# Shaping an antibody interface against an anti-anti-sigma factor

The site on this bacterial anti-anti-sigma factor poses a problem of mixed chemistry. Its helices and loops expose nonpolar side chains beside charged residues and hydrogen-bonding groups, so a binder must cover greasy surface without stranding polar atoms away from water. The structures here are models, and every effect on binding is a prediction drawn from them.

Target sequence: MADTFQVTVRKEPNYAVLYTDGYINNTGGEKIAQECYKMLDEGIKNFILNLAKSPIVNSVGIAVLIELIERVREDGEKVIFCNCTPVISKTFKIMGLTQYAELYNDEKEAVAHIHS

Starting antibody Fv: VH: EVKLHQSGAELVNPGASVKISCKAPGYLFLDYPTEWVKQRPGHGLEWIGEIQPKYGETNYNEKFKDKATFTADTSSNTAYMQLSSLTSDDSAVYYCAKDYILYWGQGTTVTVSS VL: DIELTQSPSSMYASLGERVTITCKASQDIKYFLNWFQQKPGKSPKTLIYHASNLMDGVPSRFSGSGSGQDYSLIISSLEFEDMGIYYCLQQFSDPFTFGGGTKLELK

Backbone model:
Amino acid sequence: MADTFQVTVRKEPNYAVLYTDGYINNTGGEKIAQECYKMLDEGIKNFILNLAKSPIVNSVGIAVLIELIERVREDGEKVIFCNCTPVISKTFKIMGLTQYAELYNDEKEAVAHIHS
Amino acid sequence: EVKLHQSGAELVNPGASVKISCKAPGYLFLDYPTEWVKQRPGHGLEWIGEIQPKYGETNYNEKFKDKATFTADTSSNTAYMQLSSLTSDDSAVYYCAKDYILYWGQGTTVTVSS
Amino acid sequence: DIELTQSPSSMYASLGERVTITCKASQDIKYFLNWFQQKPGKSPKTLIYHASNLMDGVPSRFSGSGSGQDYSLIISSLEFEDMGIYYCLQQFSDPFTFGGGTKLELK
């Protein structure tokens, strides 16, 4: 049951969109990070995390995401989020993630930001 | 005001089990983990683990994986911790906490008779 | 496991004094550090979350600072009601761990 976390990737020339499905705990956060690190090594520098199917997180999952954001800022450009639930948005603020990355209402707005 | 209500004190025999409850407000129950913490004089505070009621996901501190079992009842917004095979080392105050350990329950004292 | 080392383990201070309590983590915990107070026979009360954010209802004489491995709780002007034990807690990595506590007593 706990192993049902899924990441689906859509690659574009200048960014990738990651669609997550499941609980962003330590395992979920690590799966997201490994996909992003792989693509960062391939030259993709911008990542959109679409959390429409990941309505909740825990503290360790957020810690992994912050490490990912810092790595991408060093070796690429940015990580941004979209389709966050109110719980995710509040938790990201409490745990300091919003100091590292921006949240957009939906994928269309996130893509628009990447192109600006 | 956030209010977490735990069940009352327990006096139990060695080898028995005990089940502690923690009732939370509905807006905190489903979407946030319930954390469990043990406090003994001279041993400080120890995180036992957590349960995320929405997924039923549990995460135990390795030290407690064979001692504690977490469950949750979404109809009553109540989380439970069962402690098994009790020994004198299990005599402690047990807390639940919510919202990433920002809000603490009042504590439940468990005393294992010798 | 991430170890949190609090200093001092106990201290005496006078009313009106500035008090500083420190918490050193065995690794960078990226501000994932809470401070809470516990009075005898009472449950913990969170004062500070994410290193520097004051909980609602906590007096402004309390503040938190730090980064990386080194964090501090500061009471700018000690009040009688501030007596008790202060703990730090990290939630950066499983298992979550607590500092050993700092007992604050009136001089």

HC and LC denote the antibody's heavy and light chains, each numbered sequentially. Every trial is compared with the parent, the best design up to that point.

## 1. HC Y55->V, HC E57->A and LC F92->N

In CDR-H2, HC Y55 lies against target Y23 and I56, while HC E57 touches target Y23 and hydrogen-bonds to target N25. LC F92, in CDR-L3, covers target A63. Together, the mutations are expected to reduce affinity. Valine keeps only I56, alanine loses the hydrogen bond, and asparagine merely grazes the target. Lost packing is a plausible cause, though no single mutation can be blamed.

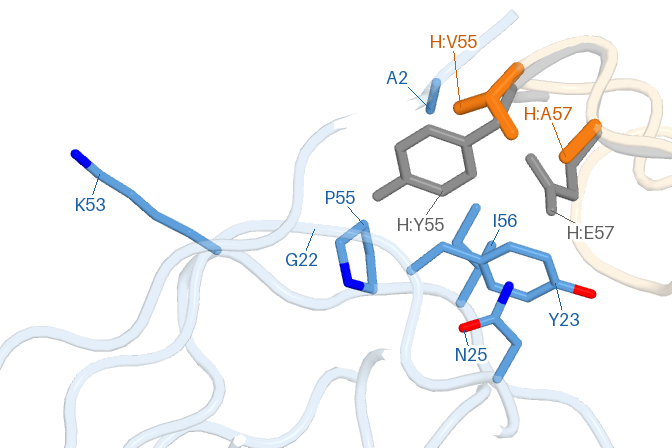
HC Y55->V and E57->A are shown near target Y23, N25 and I56, with old side chains gray, new ones orange and target residues blue. Each close-up shows one of several predicted models, with close polar atoms joined by dashes; the text counts only contacts that most of the models share.

## 2. HC D31->K

HC D31, in CDR-H1, rests against target I56 and V87. Reversing its charge is predicted to diminish binding. Lysine retains V87 but loses I56, suggesting that the long, positive side chain fits this nonpolar patch less well.

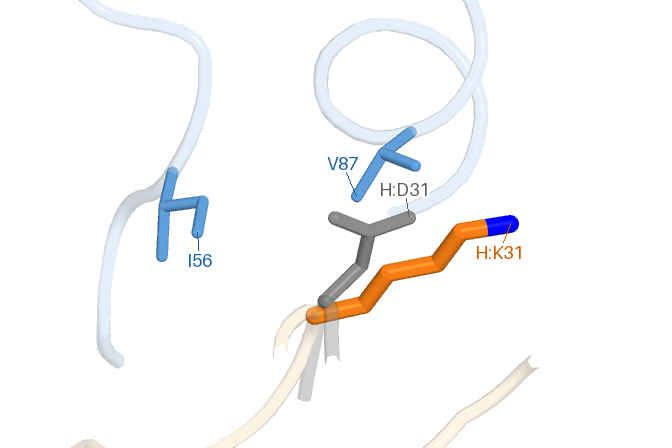
HC D31->K is shown with target I56 and V87.

## 3. HC Y32->M

The neighboring HC Y32 also contacts target V87. Affinity is expected to fall with methionine, which only brushes target V87, K90, T91 and I94. HC Q52 and K54 lose their target contacts too, so the rigid ring may help seat the heavy chain.

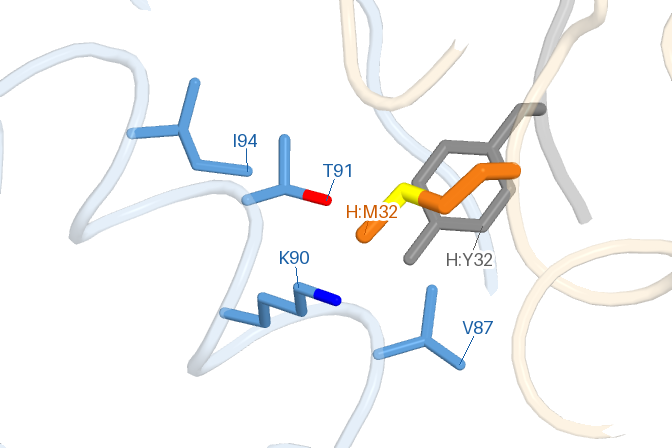
HC Y32->M is shown with target V87, K90, T91 and I94.

## 4. HC Y100->W, LC F32->Y and LC F96->L

HC Y100, in CDR-H3, hydrogen-bonds to the target V57 backbone and touches target N58, T91 and M95. LC F32, in CDR-L1, spans target I62, A63, I66 and M95, and LC F96, in CDR-L3, meets target V60. This combination is predicted to diminish binding sharply. The model yields no reliable arrangement of the complex, so crowding by the enlarged aromatics is only a conjecture.

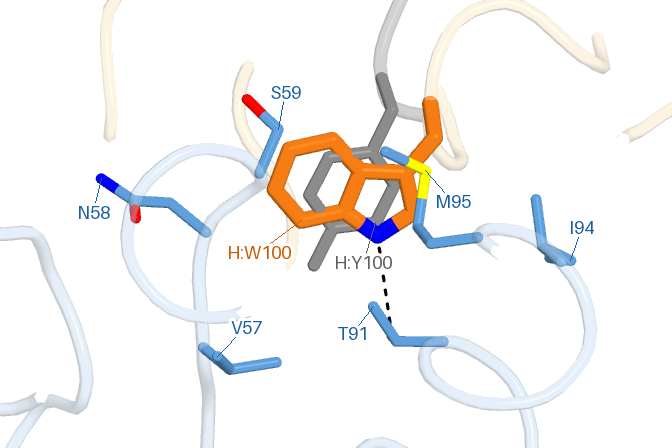
HC Y100->W is shown with target V57, N58, T91 and M95.

## 5. LC F32->I

This trial changes only LC F32, the ring over target I62, A63, I66 and M95. A large loss of affinity is expected. Isoleucine holds A63 and M95 but no longer reaches I62 or I66. The patch apparently needs a broad, flat side chain as well as a nonpolar one.

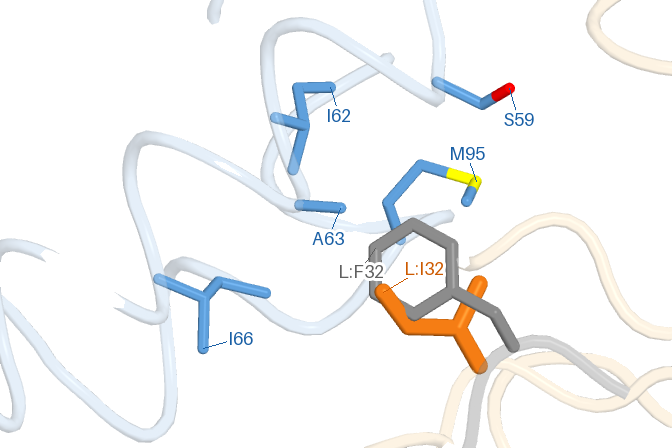
LC F32->I is shown with target I62, A63, I66 and M95.

## 6. HC Y55->F, LC Y31->S and LC F96->T

HC Y55 contacts target Y23 and I56, LC Y31 in CDR-L1 skims target Y100, and LC F96 touches target V60. Predicted binding is essentially unchanged, and the starting design remains the parent. Phenylalanine preserves the tyrosine's packing, while serine and threonine make no lasting contact. The HC Y55 hydroxyl and both LC rings seem dispensable in this combination, although opposing effects could cancel.

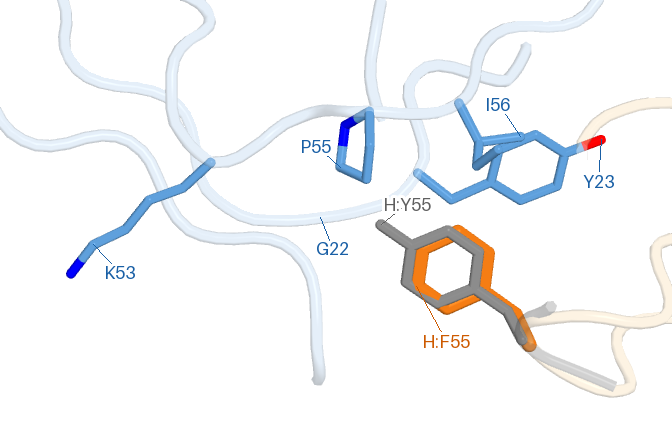
HC Y55->F is shown with target Y23 and I56.

## 7. LC D94->F

LC D94, in CDR-L3, sits just within reach of target V60. Phenylalanine here is expected to enhance affinity, and this design becomes the parent. The ring settles against V60, and LC F32 gains contact with target S59. Replacing a carboxylate with a hydrophobic surface probably buries the valine more favorably.

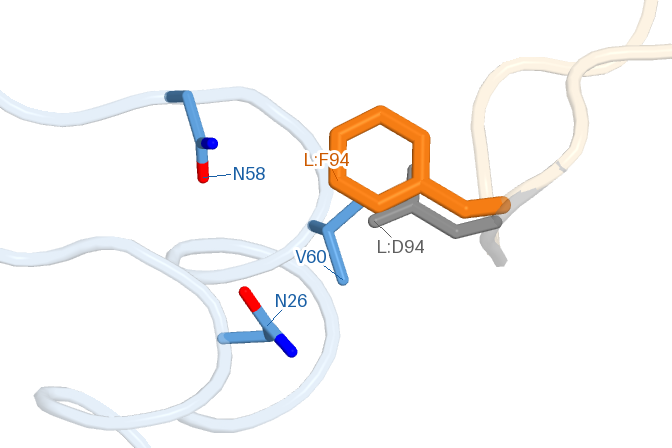
LC D94->F is shown with target N26, N58 and V60.

## 8. HC L102->I, LC Q91->L and LC S93->T

HC L102, in CDR-H3, leans on target I94. In CDR-L3, the LC Q91 backbone hydrogen-bonds to target S59, and LC S93 lightly touches target V60. The set is predicted to diminish binding greatly. Both LC contacts persist, but isoleucine scarcely reaches I94, HC Y32 leaves target V87, and HC Y100 loses a hydrogen bond that it makes to target T91 in the parent. The new shapes may disturb loop packing, but their effects cannot be separated.

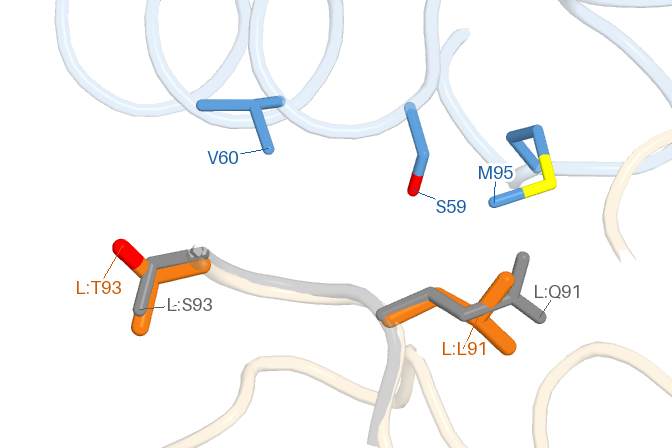
LC Q91->L and S93->T are shown with target S59, V60 and M95.

## 9. LC F96->Q

LC F96 contacts target V60. Changing it to glutamine is expected to reduce affinity. The amide finds no stable partner on the target, and the bond from HC Y100 to target T91 disappears. Threonine also loses V60 in the neutral trial 6, so the cost may reflect glutamine's length and polarity, or the different surrounding residues.

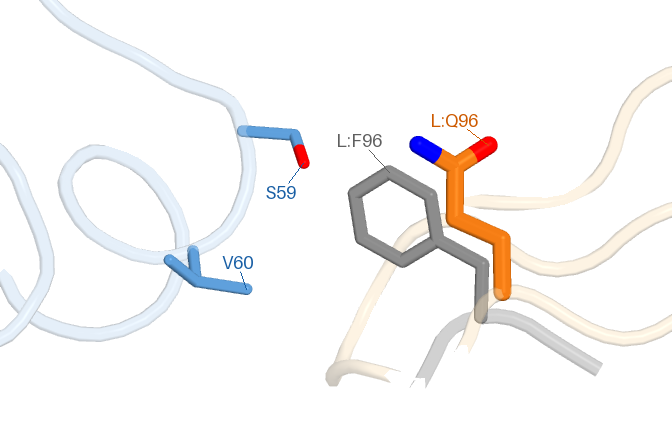
LC F96->Q is shown with target S59 and V60.

## 10. LC F92->Y

Tyrosine adds a hydroxyl to the LC F92 ring, which covers target A63. Predicted binding drops steeply. The antibody shifts, the tyrosine makes no persistent contact, and HC contacts with target I56, V87 and T91 are disrupted. The close fit seemingly cannot accommodate the added polar group.

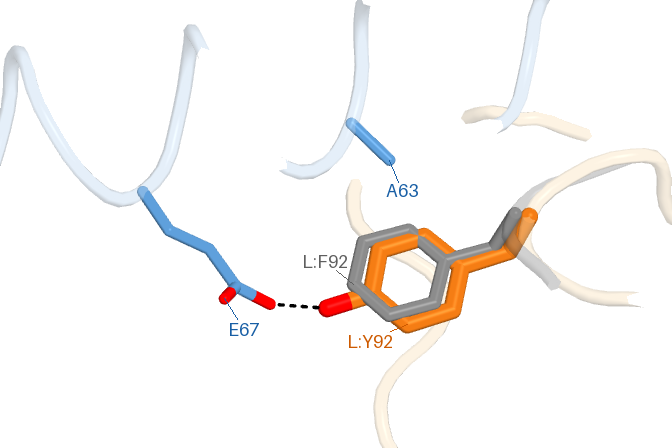
LC F92->Y is shown with target A63 and E67.

## 11. LC F94->L

Leucine replaces the LC F94 ring that lies on target V60. The mutation is predicted to diminish binding. Leucine still contacts V60, although HC Y100 again loses its bond to target T91. The larger aromatic face may simply cover the valine better.

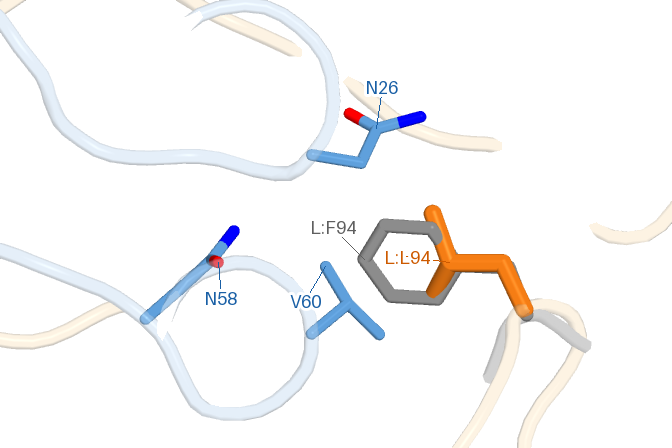
LC F94->L is shown with target N26, N58 and V60.

## 12. HC D99->Q

HC D99, in CDR-H3, forms a salt bridge with target K90. Glutamine is predicted to boost binding and is carried forward with LC F94. The salt bridge gives way to packing against target I94, while HC D31 loses target I56. The ion pair may not repay the cost of stripping water from aspartate, making a neutral amide preferable.

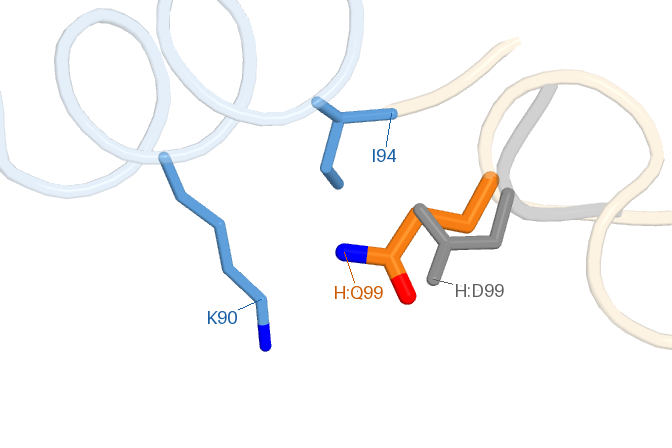
HC D99->Q is shown with target K90 and I94.

## 13. LC K30->Y

LC K30, in CDR-L1, makes a salt bridge with target E70. With tyrosine, affinity is expected to decline. The ring makes only glancing contact with target I66, E67, E70 and Y100. A new contact between LC F92 and target E67 apparently cannot offset the lost charge pairing.

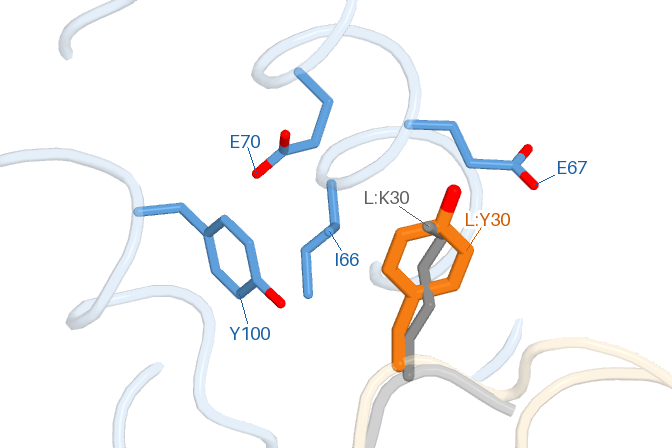
LC K30->Y is shown with target I66, E67, E70 and Y100.

## 14. LC K30->L

Leucine now replaces the lysine paired with target E70. This mutation is expected to reduce affinity, so the parent stands. Leucine rests against target E67 but cannot complement its charge. Both replacements suggest that this acidic edge prefers a positive partner.

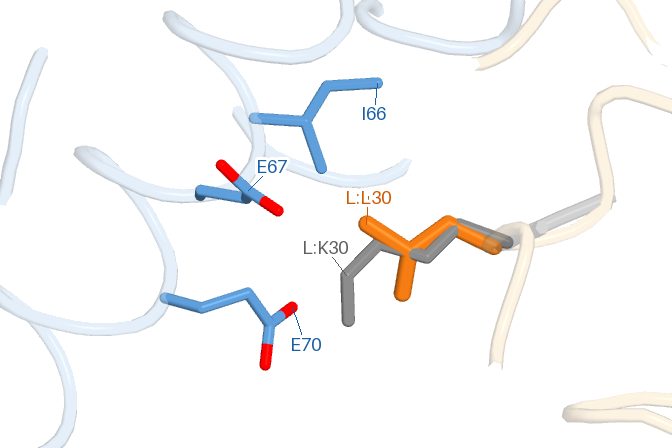
LC K30->L is shown with target I66, E67 and E70.

## 15. HC P33->Q, HC E57->V and HC Y100->F

HC P33, in CDR-H1, grazes target Y23. HC E57 touches that ring and hydrogen-bonds to target N25. HC Y100 bonds to target V57 and T91 while lying against target N58 and M95.

The combination is predicted to boost binding and is retained. Glutamine hydrogen-bonds to target Y23 and touches target N58, which also gains a bond from HC E50. Valine keeps Y23 but loses N25. Phenylalanine gives up the tyrosine's hydrogen bonds and nestles among target N58, S59, T91 and M95. The new polar contacts and nonpolar packing may outweigh the lost bonds, but no mutation can be credited alone.

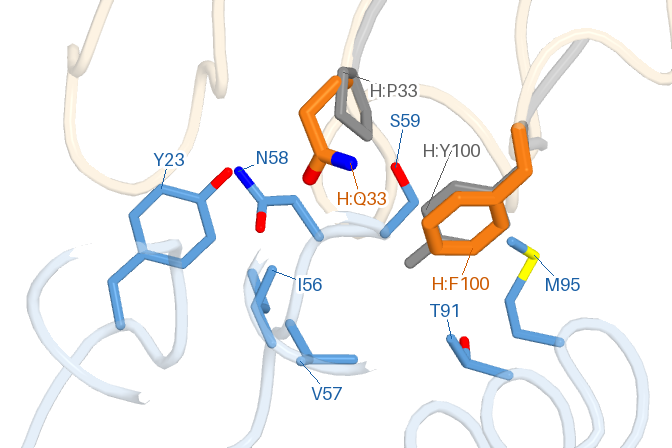
HC Y100->F and P33->Q are shown with target Y23, N58, T91 and M95.

## The resulting design

The best design combines HC P33->Q, E57->V, D99->Q and Y100->F with LC D94->F. Its interface is modeled with confidence, and it is expected to bind far more strongly than the starting antibody.

Final sequence: VH: EVKLHQSGAELVNPGASVKISCKAPGYLFLDYQTEWVKQRPGHGLEWIGEIQPKYGVTNYNEKFKDKATFTADTSSNTAYMQLSSLTSDDSAVYYCAKQFILYWGQGTTVTVSS VL: DIELTQSPSSMYASLGERVTITCKASQDIKYFLNWFQQKPGKSPKTLIYHASNLMDGVPSRFSGSGSGQDYSLIISSLEFEDMGIYYCLQQFSFPFTFGGGTKLELK

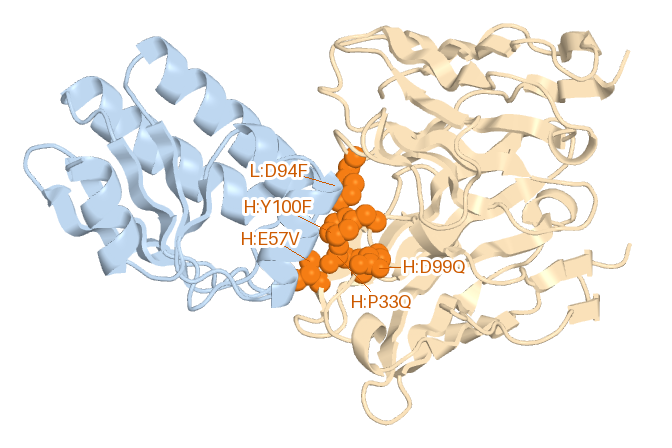
The whole final complex shows the target in pale blue, the binder in pale orange and side chains that differ from the start as orange spheres.

## What this target wants

The predictions favor aromatic cover for the nonpolar patches: LC F32 over target I62, A63, I66 and M95, LC F92 on target A63, LC F94 on target V60, and HC Y32 on target V87. LC F96 and rings at HC 55 and 100 add packing, though the evidence for them is less clear.

Charge is favored selectively. LC K30 suits target E70, whereas neutral glutamine is preferred to aspartate at HC 99 despite the lost salt bridge to target K90. HC Q33 and E50 supply hydrogen bonds to target Y23 and N58, but neither is tested alone.

The predictions argue against trading the rings at LC 32, LC 94 or HC 32 for aliphatic side chains, adding a hydroxyl at LC 92, placing glutamine at LC 96 or lysine at HC 31, and removing the positive charge opposite target E70.